Designing a minibinder against a sulfotransferase family 2 protein

The target is a sulfotransferase family 2 domain-containing protein, possibly just one domain of it. The site spans several helices and loops, mixing hydrophobic side chains with polar and charged ones.

Target sequence: MVIEKEKIILLLPPKTASNSLRKLLMESGFRFRPTLRKVEYPVYHLTLSEICYVYNVPLEKLSNYKIIQIVRNPYDRFISAWFHQMDILKTKISIDDLIEKLNQHIHLLPNEIDGFYEKFYGSISHKEKSFARGNWGGLRFYFNQTQWNDINATIHYFKLEDLTQDITPLSELINFKLEDLPKIKVNSSTREDFNTYYTEEQKKQVQQLFIDDFKDLGYDI

Starting binder, 89 residues: DDDDDDDDDDEARRRRFKEFRKFYREESKKFRAKVREKNEKGGISDSEYHKMKKKFKRRLDAAQELFQKGGPNPKAVAKVLAEADKELD

Predicted starting complex, target first:
């Protein structure tokens, strides 16, 4: 999403509390720029390259923007996505079946699976598109959050876990003035500690799927 | 600047972006495949990961300037990547 007046770009991967942050910024007087092109996918989940295309932001002008991404513990985010997927599909799926399916699609990028790629890049085949879209309700929920920076930009990362305790670093970066500092309400997003949902083998497999997140964003394995 | 409504400029800008995105896609997939392979074989240390990430970023930085200038040929890209791959010994 783009806030043109303040030159802010928001990267909001699925399951990183994007709804709460967007509401906070709107209440604080920020205004999101409308897209220049039709978007059939939620604009708040677009990758940086998709944002640049949809808003016509040229690569040479990208350095004029503060690019901010909210990130979440990859183990916790995976459980959140898993519950969301079962709710969407109205069925239960085991973590093992989900991991197996994700490993079959590990070669894809977030923007290759959601239907924008064909319209914007013209390089993905119908076979790859059909394969990626499967019955999973969008594989974009299960990609490394670091893959949202798909044009090698400088990103200001903020951990959701830190923002729920103290929003001051974000408010200082974007210079917003809310008279009472807002509280980002993480719904008590796991009913229990996310560790209670995993076997040790499942944690190892999630670590392998999201290794870039653990290493780049500084989450403990 | 923002008041310019030049359709030819927009088309050229989209073409440069599309070309760079294709390059990024290929490099990113190579990088992630190498990281995954090393991690599966015995785990990847923070030092090893950040060394590989730095090389990946240097390759992208080196090529991005060519794509901003407009439509580099494969030989020009290969030359720039070879220079970026030069080890810090």
């Amino acid at each position: 999403m783009v806030i043109e007046k303040e030159k802010i770009i928001l990267l909001l991967p699925p399951k990183t509390a994007s709804n709460s942050l967007r509401k906070l910024l709107m209440e604080s007087g920020f205004r999101f720029r409308p897209t220049l092109r039709k978007v059939e996918y939620p604009v708040y989940h677009l990758t940086l390259s998709e944002i640049c295309y949809v808003y016509n932001v040229p690569l040479e002008k990208l350095s004029n923007y503060k690019i901010i991404q909210i990130v979440r513990n990859p183990y916790d985010r995976f459980i959140s996505a898993w519950f969301h997927q079962m709710d969407i599909l109205k069925t239960k799926i085991s973590i093992d079946d989900l991991i197996e399916k994700l490993n079959q699609h590990i070669h894809l990028l977030p923007n290759e699976i959601d239907g924008f790629y064909e319209k914007f890049y013209g390089s993905i085949s119908h076979k790859e598109k059909s394969f990626a879209r499967g019955n999973w309700g969008g594989l974009r929920f299960y990609f490394n959050q670091t893959q949202w920076n798909d044009i090698n930009a400088t990103i200001h990362y903020f951990k959701l876990e830190d923002l729920t305790q103290d929003i001051t670093p974000l408010s200082e970066l974007i210079n917003f003035k809310l008279e009472d500092l807002p509280k980002i309400k993480v719904n008590s997003s796991t009913r229990e500690d996310f560790n209670t949902y995993y076997t040790e083998e499942q944690k190892k497999q999630v670590q392998q799927l999201f290794i870039d997140d653990f290493k780049d964003l500084g989450y403990d394995i | 600047d923002d008041d310019d409504d030049d359709d030819d400029d927009d088309e050229a800008r989209r073409r440069r972006f599309k070309e760079f995105r294709k390059f990024y896609r290929e490099e990113s997939k190579k990088f992630r495949a190498k990281v995954r392979e090393k991690n599966e074989k015995g785990g990847i240390s923070d030092s090893e990961y950040h060394k590989m990430k730095k090389k990946f970023k240097r390759r992208l930085d080196a090529a991005q300037e060519l794509f901003q200038k407009g439509g580099p040929n494969p030989k020009a890209v290969a030359k720039v990547l070879a220079e970026a791959d030069k080890e810090l010994d």

Every structure and outcome here is computed, and no binding has been measured. Each mutant is compared with the parent, the best design up to that point. Swaps are always in the binder.

1. Q: Lys18 in helix 1 has no steady target contact, while Asp46 in helix 2 forms a salt bridge with target Lys215. What does K18L + D46N do? A: The modelled interaction gets much weaker, and the binder has no reliable placement. Asparagine lacks aspartate's charge, so losing the salt bridge is a plausible cause.

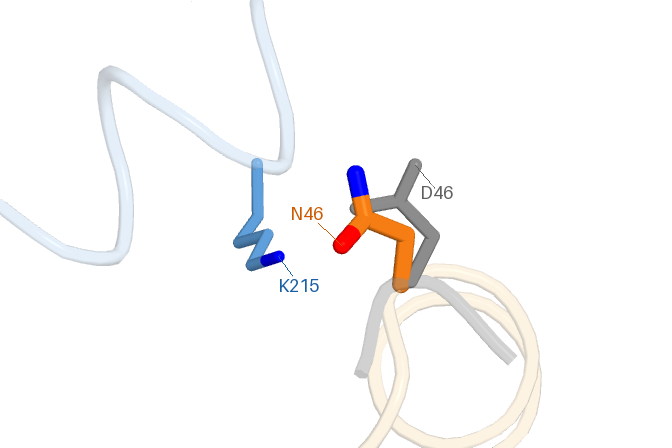
D46N near target Lys215, laid onto the parent's pose, with the old side chain gray, the new one orange and target residues blue. The close-ups each come from a single predicted structure, whose polar contacts are dashed; a bond that most other predictions lack is treated as absent in the text.

2. Q: Phe17 rests on the target's Ser49, Cys52, Leu59 and Ile151, Val35 and Asn39 on its Ile211, and Leu60 on its Asn152. Asn39 also hydrogen-bonds to target Gln207. How does F17T + V35A + N39Y + L60Q fare? A: Predicted binding weakens sharply, leaving the pose uncertain. Shrinking two hydrophobic side chains may remove too much packing, though any of the swaps could contribute.

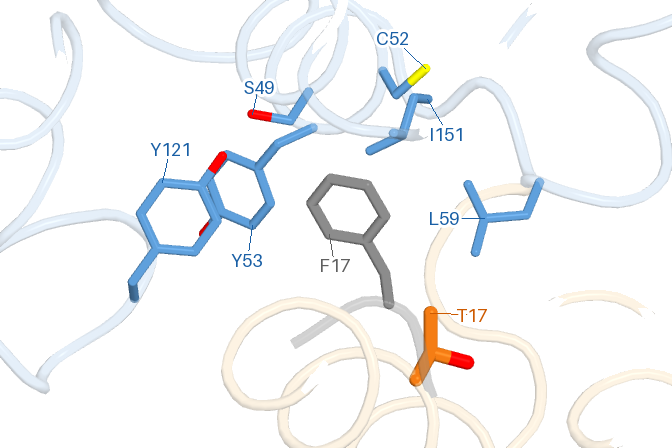
F17T on the parent's pose, with target Cys52, Leu59 and Ile151.

3. Q: Asp2, in the opening loop, has no lasting contact, and Phe31 in helix 1 grazes target Asp212. What follows from D2N + F31Y? A: The modelled interaction gets weaker. Tyr31 gains a hydrogen bond to Asp212 and Asn2 stays free, so the contacts do not explain the decline.

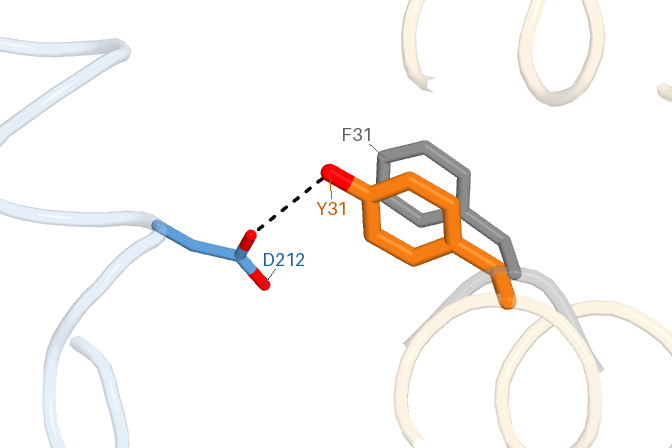
F31Y beside target Asp212.

4. Q: In helix 2, Lys57 brushes target Asn152 and Leu60 lies against it. What about K57R + L60A? A: The modelled interaction strengthens, and this mutant becomes the parent. Ala60 still meets Asn152, while Arg57 lightly touches the target's Asn149, Asn152 and Ala153. A smaller residue at 60 may let this loop sit more comfortably, but the contacts change little.

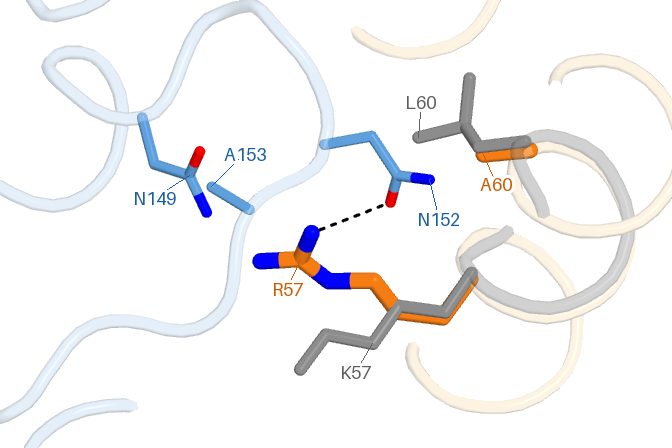
K57R + L60A with target Asn149, Asn152 and Ala153.

5. Q: Phe17 covers the patch around target Leu59, Arg21 hydrogen-bonds to target Ser49, loop residue Ile44 leans on target Ile211, and Asp61 hydrogen-bonds to target Asn152. What happens with F17Y + R21Y + I44L + D61L? A: The result is a far weaker modelled interaction. Tyr17 bonds to the Ser49 backbone, Tyr21 to target Asn111, and the binder's Arg57 to Asn152. However, Tyr17 leaves target Cys52, Leu44 leaves Ile211, and Leu61 cannot keep aspartate's bond. These losses may outweigh the gains.

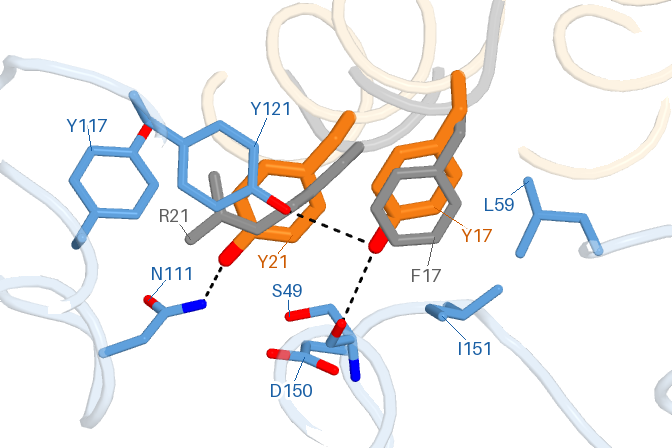
R21Y + F17Y with target Ser49, Leu59, Asn111 and Ile151.

6. Q: Arg13 lies against target Glu60, which Gln68 only skims, and Arg32 lies against target Gln147 and Asp212. What does R13K + R32L + Q68M bring? A: Modelled binding is much weaker, with no dependable pose. Leucine may be a poor match for the polar, acidic neighbours of position 32.

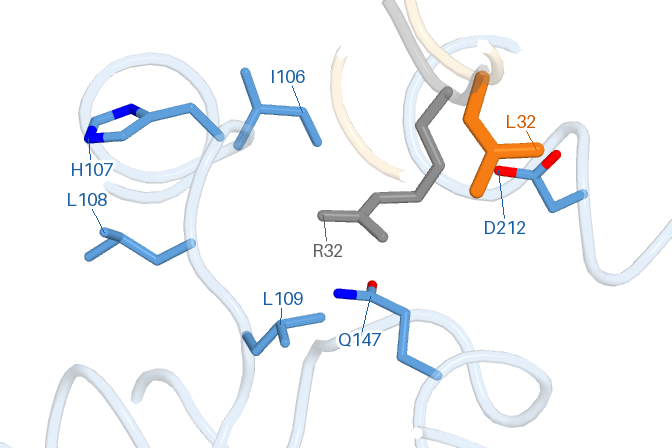
R32L on the parent's pose, near target Gln147 and Asp212.

7. Q: Besides those contacts of Arg13 and Arg32, Phe20 sits on target Leu59, Ile151 and Asn152, and Arg25 pairs with target Glu112. How does R13K + F20Y + R25Y + R32F compare? A: The predicted interaction weakens greatly, and no convincing complex forms. Removing two positive charges near target acids is a possible reason, although R13K is also common to this mutant and the previous one.

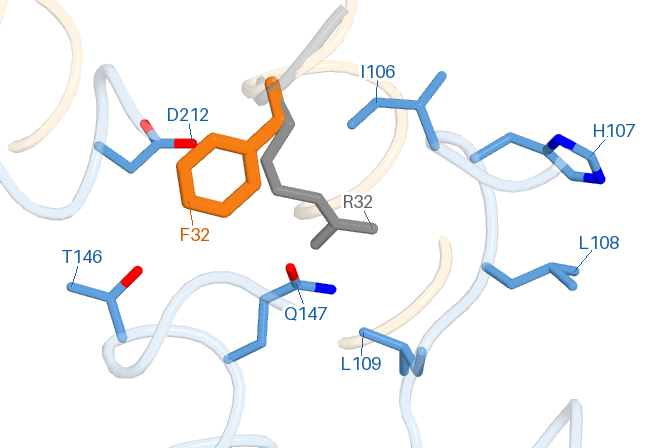
R32F on the parent's pose, near target Leu109, Gln147 and Asp212.

8. Q: Arg32 adjoins target Asp212, Glu40 grazes target Gln208, and Lys53 forms a salt bridge with target Asp216. What comes of R32Q + E40A + K53L? A: A large loss in modelled strength follows, and the placement is unresolved. Neither glutamine nor leucine can balance an aspartate's charge, which suggests this acidic helix prefers basic partners.

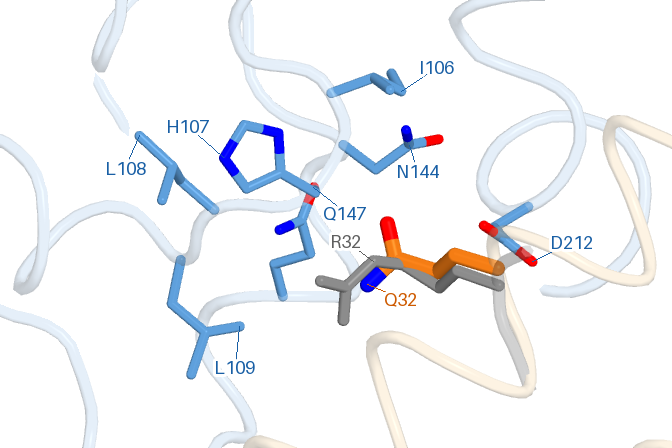
R32Q on the parent's pose, near target Gln147 and Asp212.

9. Q: Asp6 and Lys18 have no steady partners. In helix 2, Gln64 touches target Leu59 and bonds to target Asn152, while Gln68 skims target Glu60. What does D6L + K18L + Q64K + Q68I do? A: The modelled interaction gets stronger, making this the new parent. Lys64 bonds to the backbone of target Ile151 and Asn152, Ile68 settles on Leu59 and Glu60, and the binder's Arg57 gains a bond to Asn152. Leu6 just reaches target Asn56, and Leu18 stays free. Backbone bonding and added hydrophobic cover probably help. Since K18L is tolerated here, D46N looks the likelier cause in mutant 1.

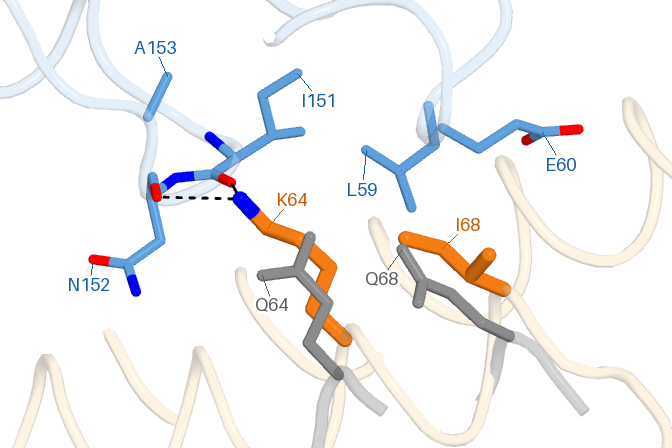
Q64K + Q68I with target Leu59, Glu60, Ile151 and Asn152.

10. Q: Phe20 covers target Leu59 and Ile151, and Arg21 rests on target Ser49. Tyr24 lies along target Asp150 to Asn152 and bonds to the Asn149 backbone. What is the effect of F20I + R21F + Y24K? A: Predicted binding becomes far weaker. Phe21 reaches target Phe120 and Tyr121, but Ile20 scarcely meets Leu59, Lys24 keeps only Ile151, and the binder's Arg57 loses its bonds to the loop. The original rings seem to provide cover that their replacements cannot.

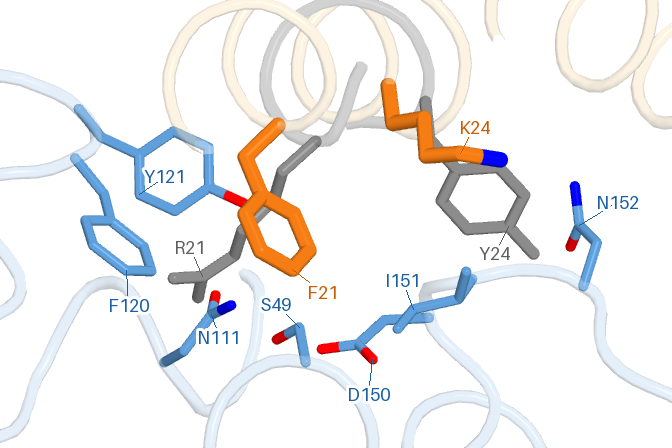
R21F + Y24K with target Ser49, Phe120, Tyr121 and Ile151.

11. Q: Lys29 touches target Leu109, and Asn39 bonds to target Gln207 and Gln208. Tyr49 bonds to target Asp212 and lies over Lys215 and Asp216, both of which His50 brushes. How does K29E + N39D + Y49L + H50Y turn out? A: The modelled interaction weakens severely, without a trustworthy pose. New negative charges may be unwelcome on this acid-rich surface, and leucine cannot supply tyrosine's hydrogen bond.

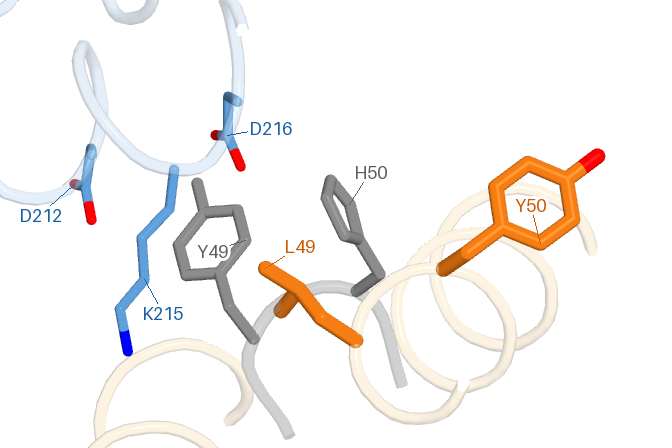
Y49L + H50Y on the parent's pose, with target Asp212, Lys215 and Asp216.

12. Q: Val35 sits against target Ile211, and Ile68 against target Leu59 and Glu60. What about V35Q + I68M? A: The modelled interaction is much weaker. Both new residues keep those partners, while the binder's Asn39 loses its bond to target Gln207 and its Tyr49 gains one to target Asp216. Polar glutamine may suit Ile211 poorly, but the contacts hardly account for so large a drop.

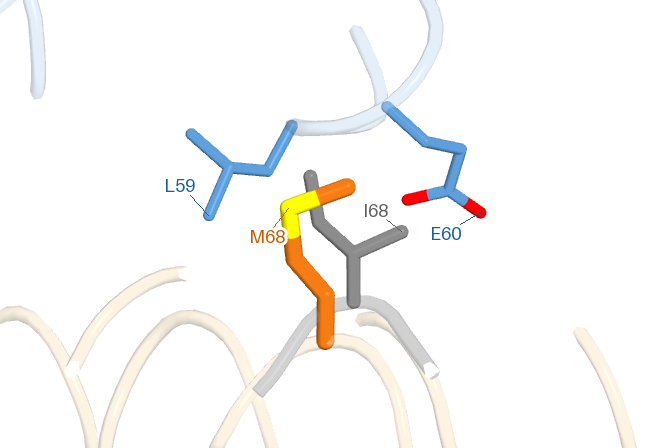
I68M with target Leu59 and Glu60.

13. Q: Tyr24 bonds to the backbone of target Asn149, and Arg32 forms a salt bridge with target Asp212. Glu40 and Ser45 graze target Gln208 and Lys215, respectively. What does Y24W + R32S + E40D + S45K give? A: It gives weaker predicted binding. Trp24 keeps the packing but not the hydrogen bond, Ser32 hardly reaches Asp212, and the binder's Arg13 loses its salt bridge to target Glu60. Asp40 and Lys45 remain marginal, so the missing polar links are the likelier explanation.

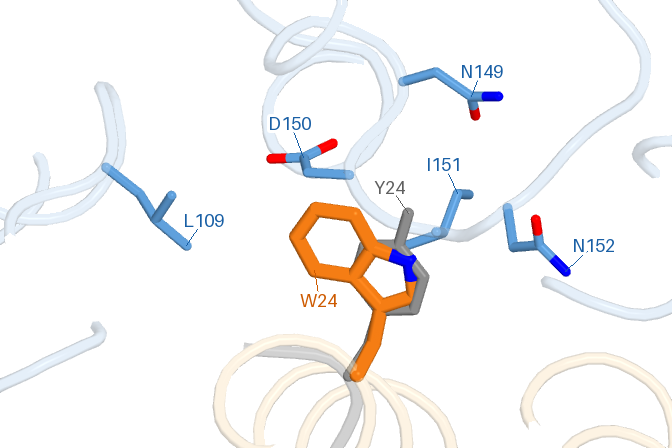
Y24W with target Asn149, Asp150, Ile151 and Asn152.

14. Q: Arg16 has no steady contact, Phe20 covers target Leu59 and Ile151, Lys29 meets target Leu109, and Ile44 meets target Ile211. How does R16Q + F20K + K29I + I44L do? A: Modelled strength falls steeply. Ile29 adds target Pro110, but Lys20 loses Ile151 and Leu44 again loses Ile211. Other polar links shift in both directions. Reduced cover of the two target isoleucines may be responsible.

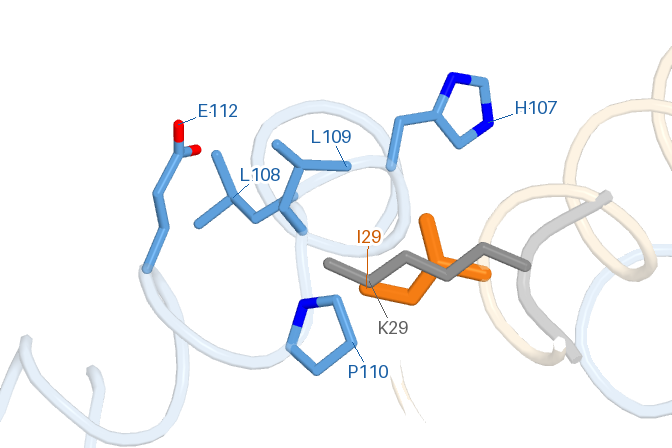
K29I with target Leu109, Pro110 and Glu112.

15. Q: Phe17 contacts the target's Ser49, Cys52, Tyr53 and Leu59. Glu40 brushes target Gln208, and loop residue Pro72 has no lasting partner. What happens with F17L + E40A + P72G? A: The modelled interaction grows stronger, and the mutant takes over as parent. Leu17 trades Ser49 for target Ile151, while Ala40 and Gly72 add no contacts. Leucine may fit this hydrophobic patch better, though removing an acid or loosening the loop could also help.

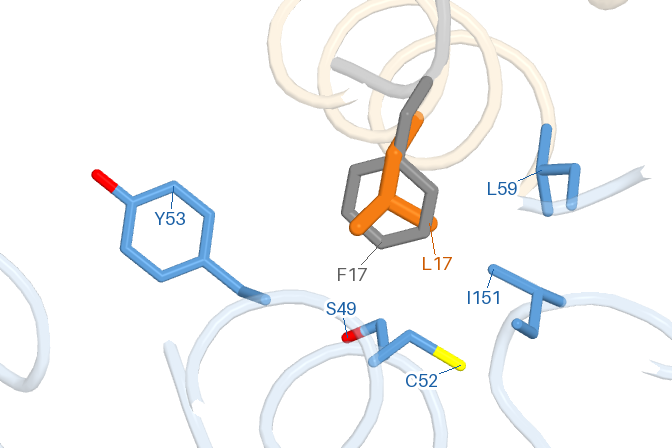
F17L with target Ser49, Cys52, Tyr53, Leu59 and Ile151.

16. Q: Asn39 bonds to target Gln207 and Gln208, and Asp46 pairs with target Lys215. What follows from N39Y + D46A? A: The modelled interaction gets far weaker, and the pose becomes unreliable. Tyrosine is probably too bulky to reproduce the amide's bonds, and alanine cannot form a salt bridge.

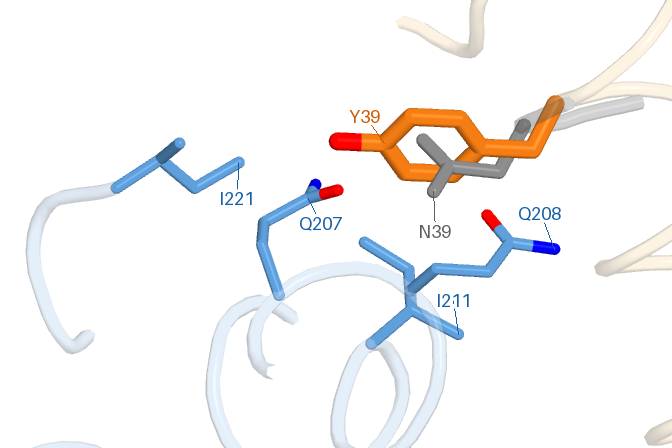
N39Y on the parent's pose, with target Gln207, Gln208 and Ile211.

17. Q: Asp1 has no steady contact, Phe31 grazes target Asp212, and Ala60 sits against target Asn152. What does D1N + F31L + A60V do? A: Predicted binding weakens drastically, with no settled placement. These modest contacts explain little. Branched valine might disturb helix 2, or Phe31 might support the binder's own fold.

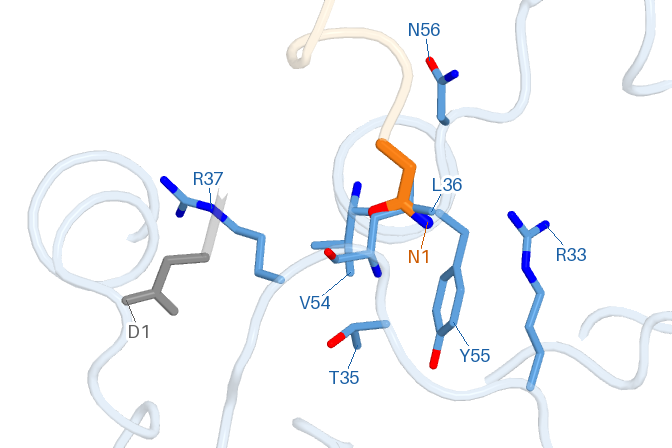
D1N on the parent's pose, near target Arg37 and Asn56.

18. Q: Arg14 rests on target Tyr53 and bonds to its backbone, while Arg57 bonds to target Asn152 and the Ala153 backbone. How does R14W + R57H fare? A: The modelled interaction gets weaker. Trp14 keeps only the packing, His57 holds Asn152 but loses Ala153, and the binder's Leu17 and Leu18 come off Tyr53. Arginine's reach and hydrogen-bond donors probably serve better at one or both positions.

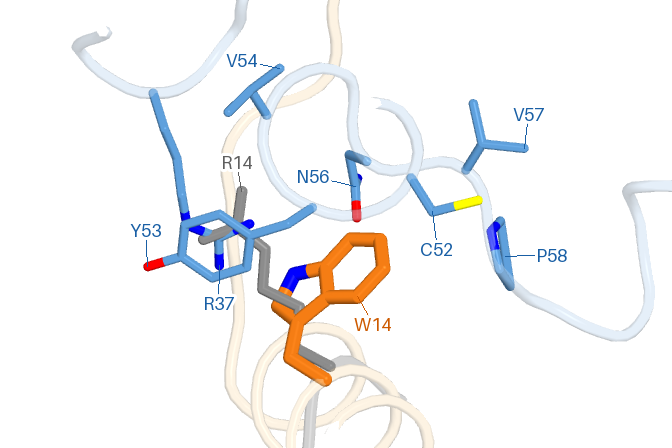
R14W with target Arg37, Tyr53 and Asn56.

The best design is mutant 15, which carries D6L + F17L + K18L + E40A + K57R + L60A + Q64K + Q68I + P72G. Its modelled interaction is much stronger than the starting binder's, and its interface is confidently predicted.

Final sequence: DDDDDLDDDDEARRRRLLEFRKFYREESKKFRAKVREKNAKGGISDSEYHKMKKKFRRRADAAKELFIKGGGNPKAVAKVLAEADKELD

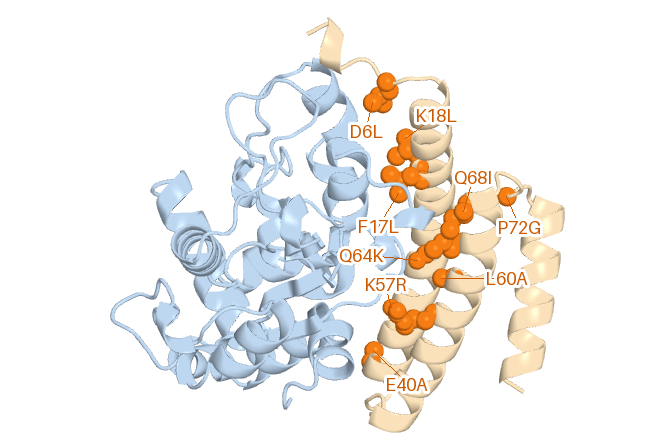
The final complex, with the target pale blue, the binder pale orange and side chains that differ from the start as orange spheres.

What does this target want? Every mutant combines swaps, so preferences at single positions are inferences. The predictions favor hydrophobic cover from binder Leu17, Phe20 and Ile68 over the patch around target Leu59 and Ile151, and from binder Val35 and Ile44 over target Ile211. Along the target loop from Asn149 to Ala153, they favor the binder's hydrogen-bonding Tyr24, Arg57, Asp61 and Lys64, with a small alanine at 60. They also favor the binder's Asn39 amide beside target Gln207 and Gln208, and its Tyr49 hydroxyl beside target Asp212.

Charges are best kept complementary: binder Arg25 and Lys29 face target Glu112, binder Arg32 and Lys53 face target Asp212 and Asp216, and binder Asp46 faces target Lys215. The predictions argue against neutralizing those pairs, giving up the rings at binder positions 20 and 24, or putting aromatics in place of its Arg21 or Asn39, and they give no reason to trade established contacts for a new hydrogen bond.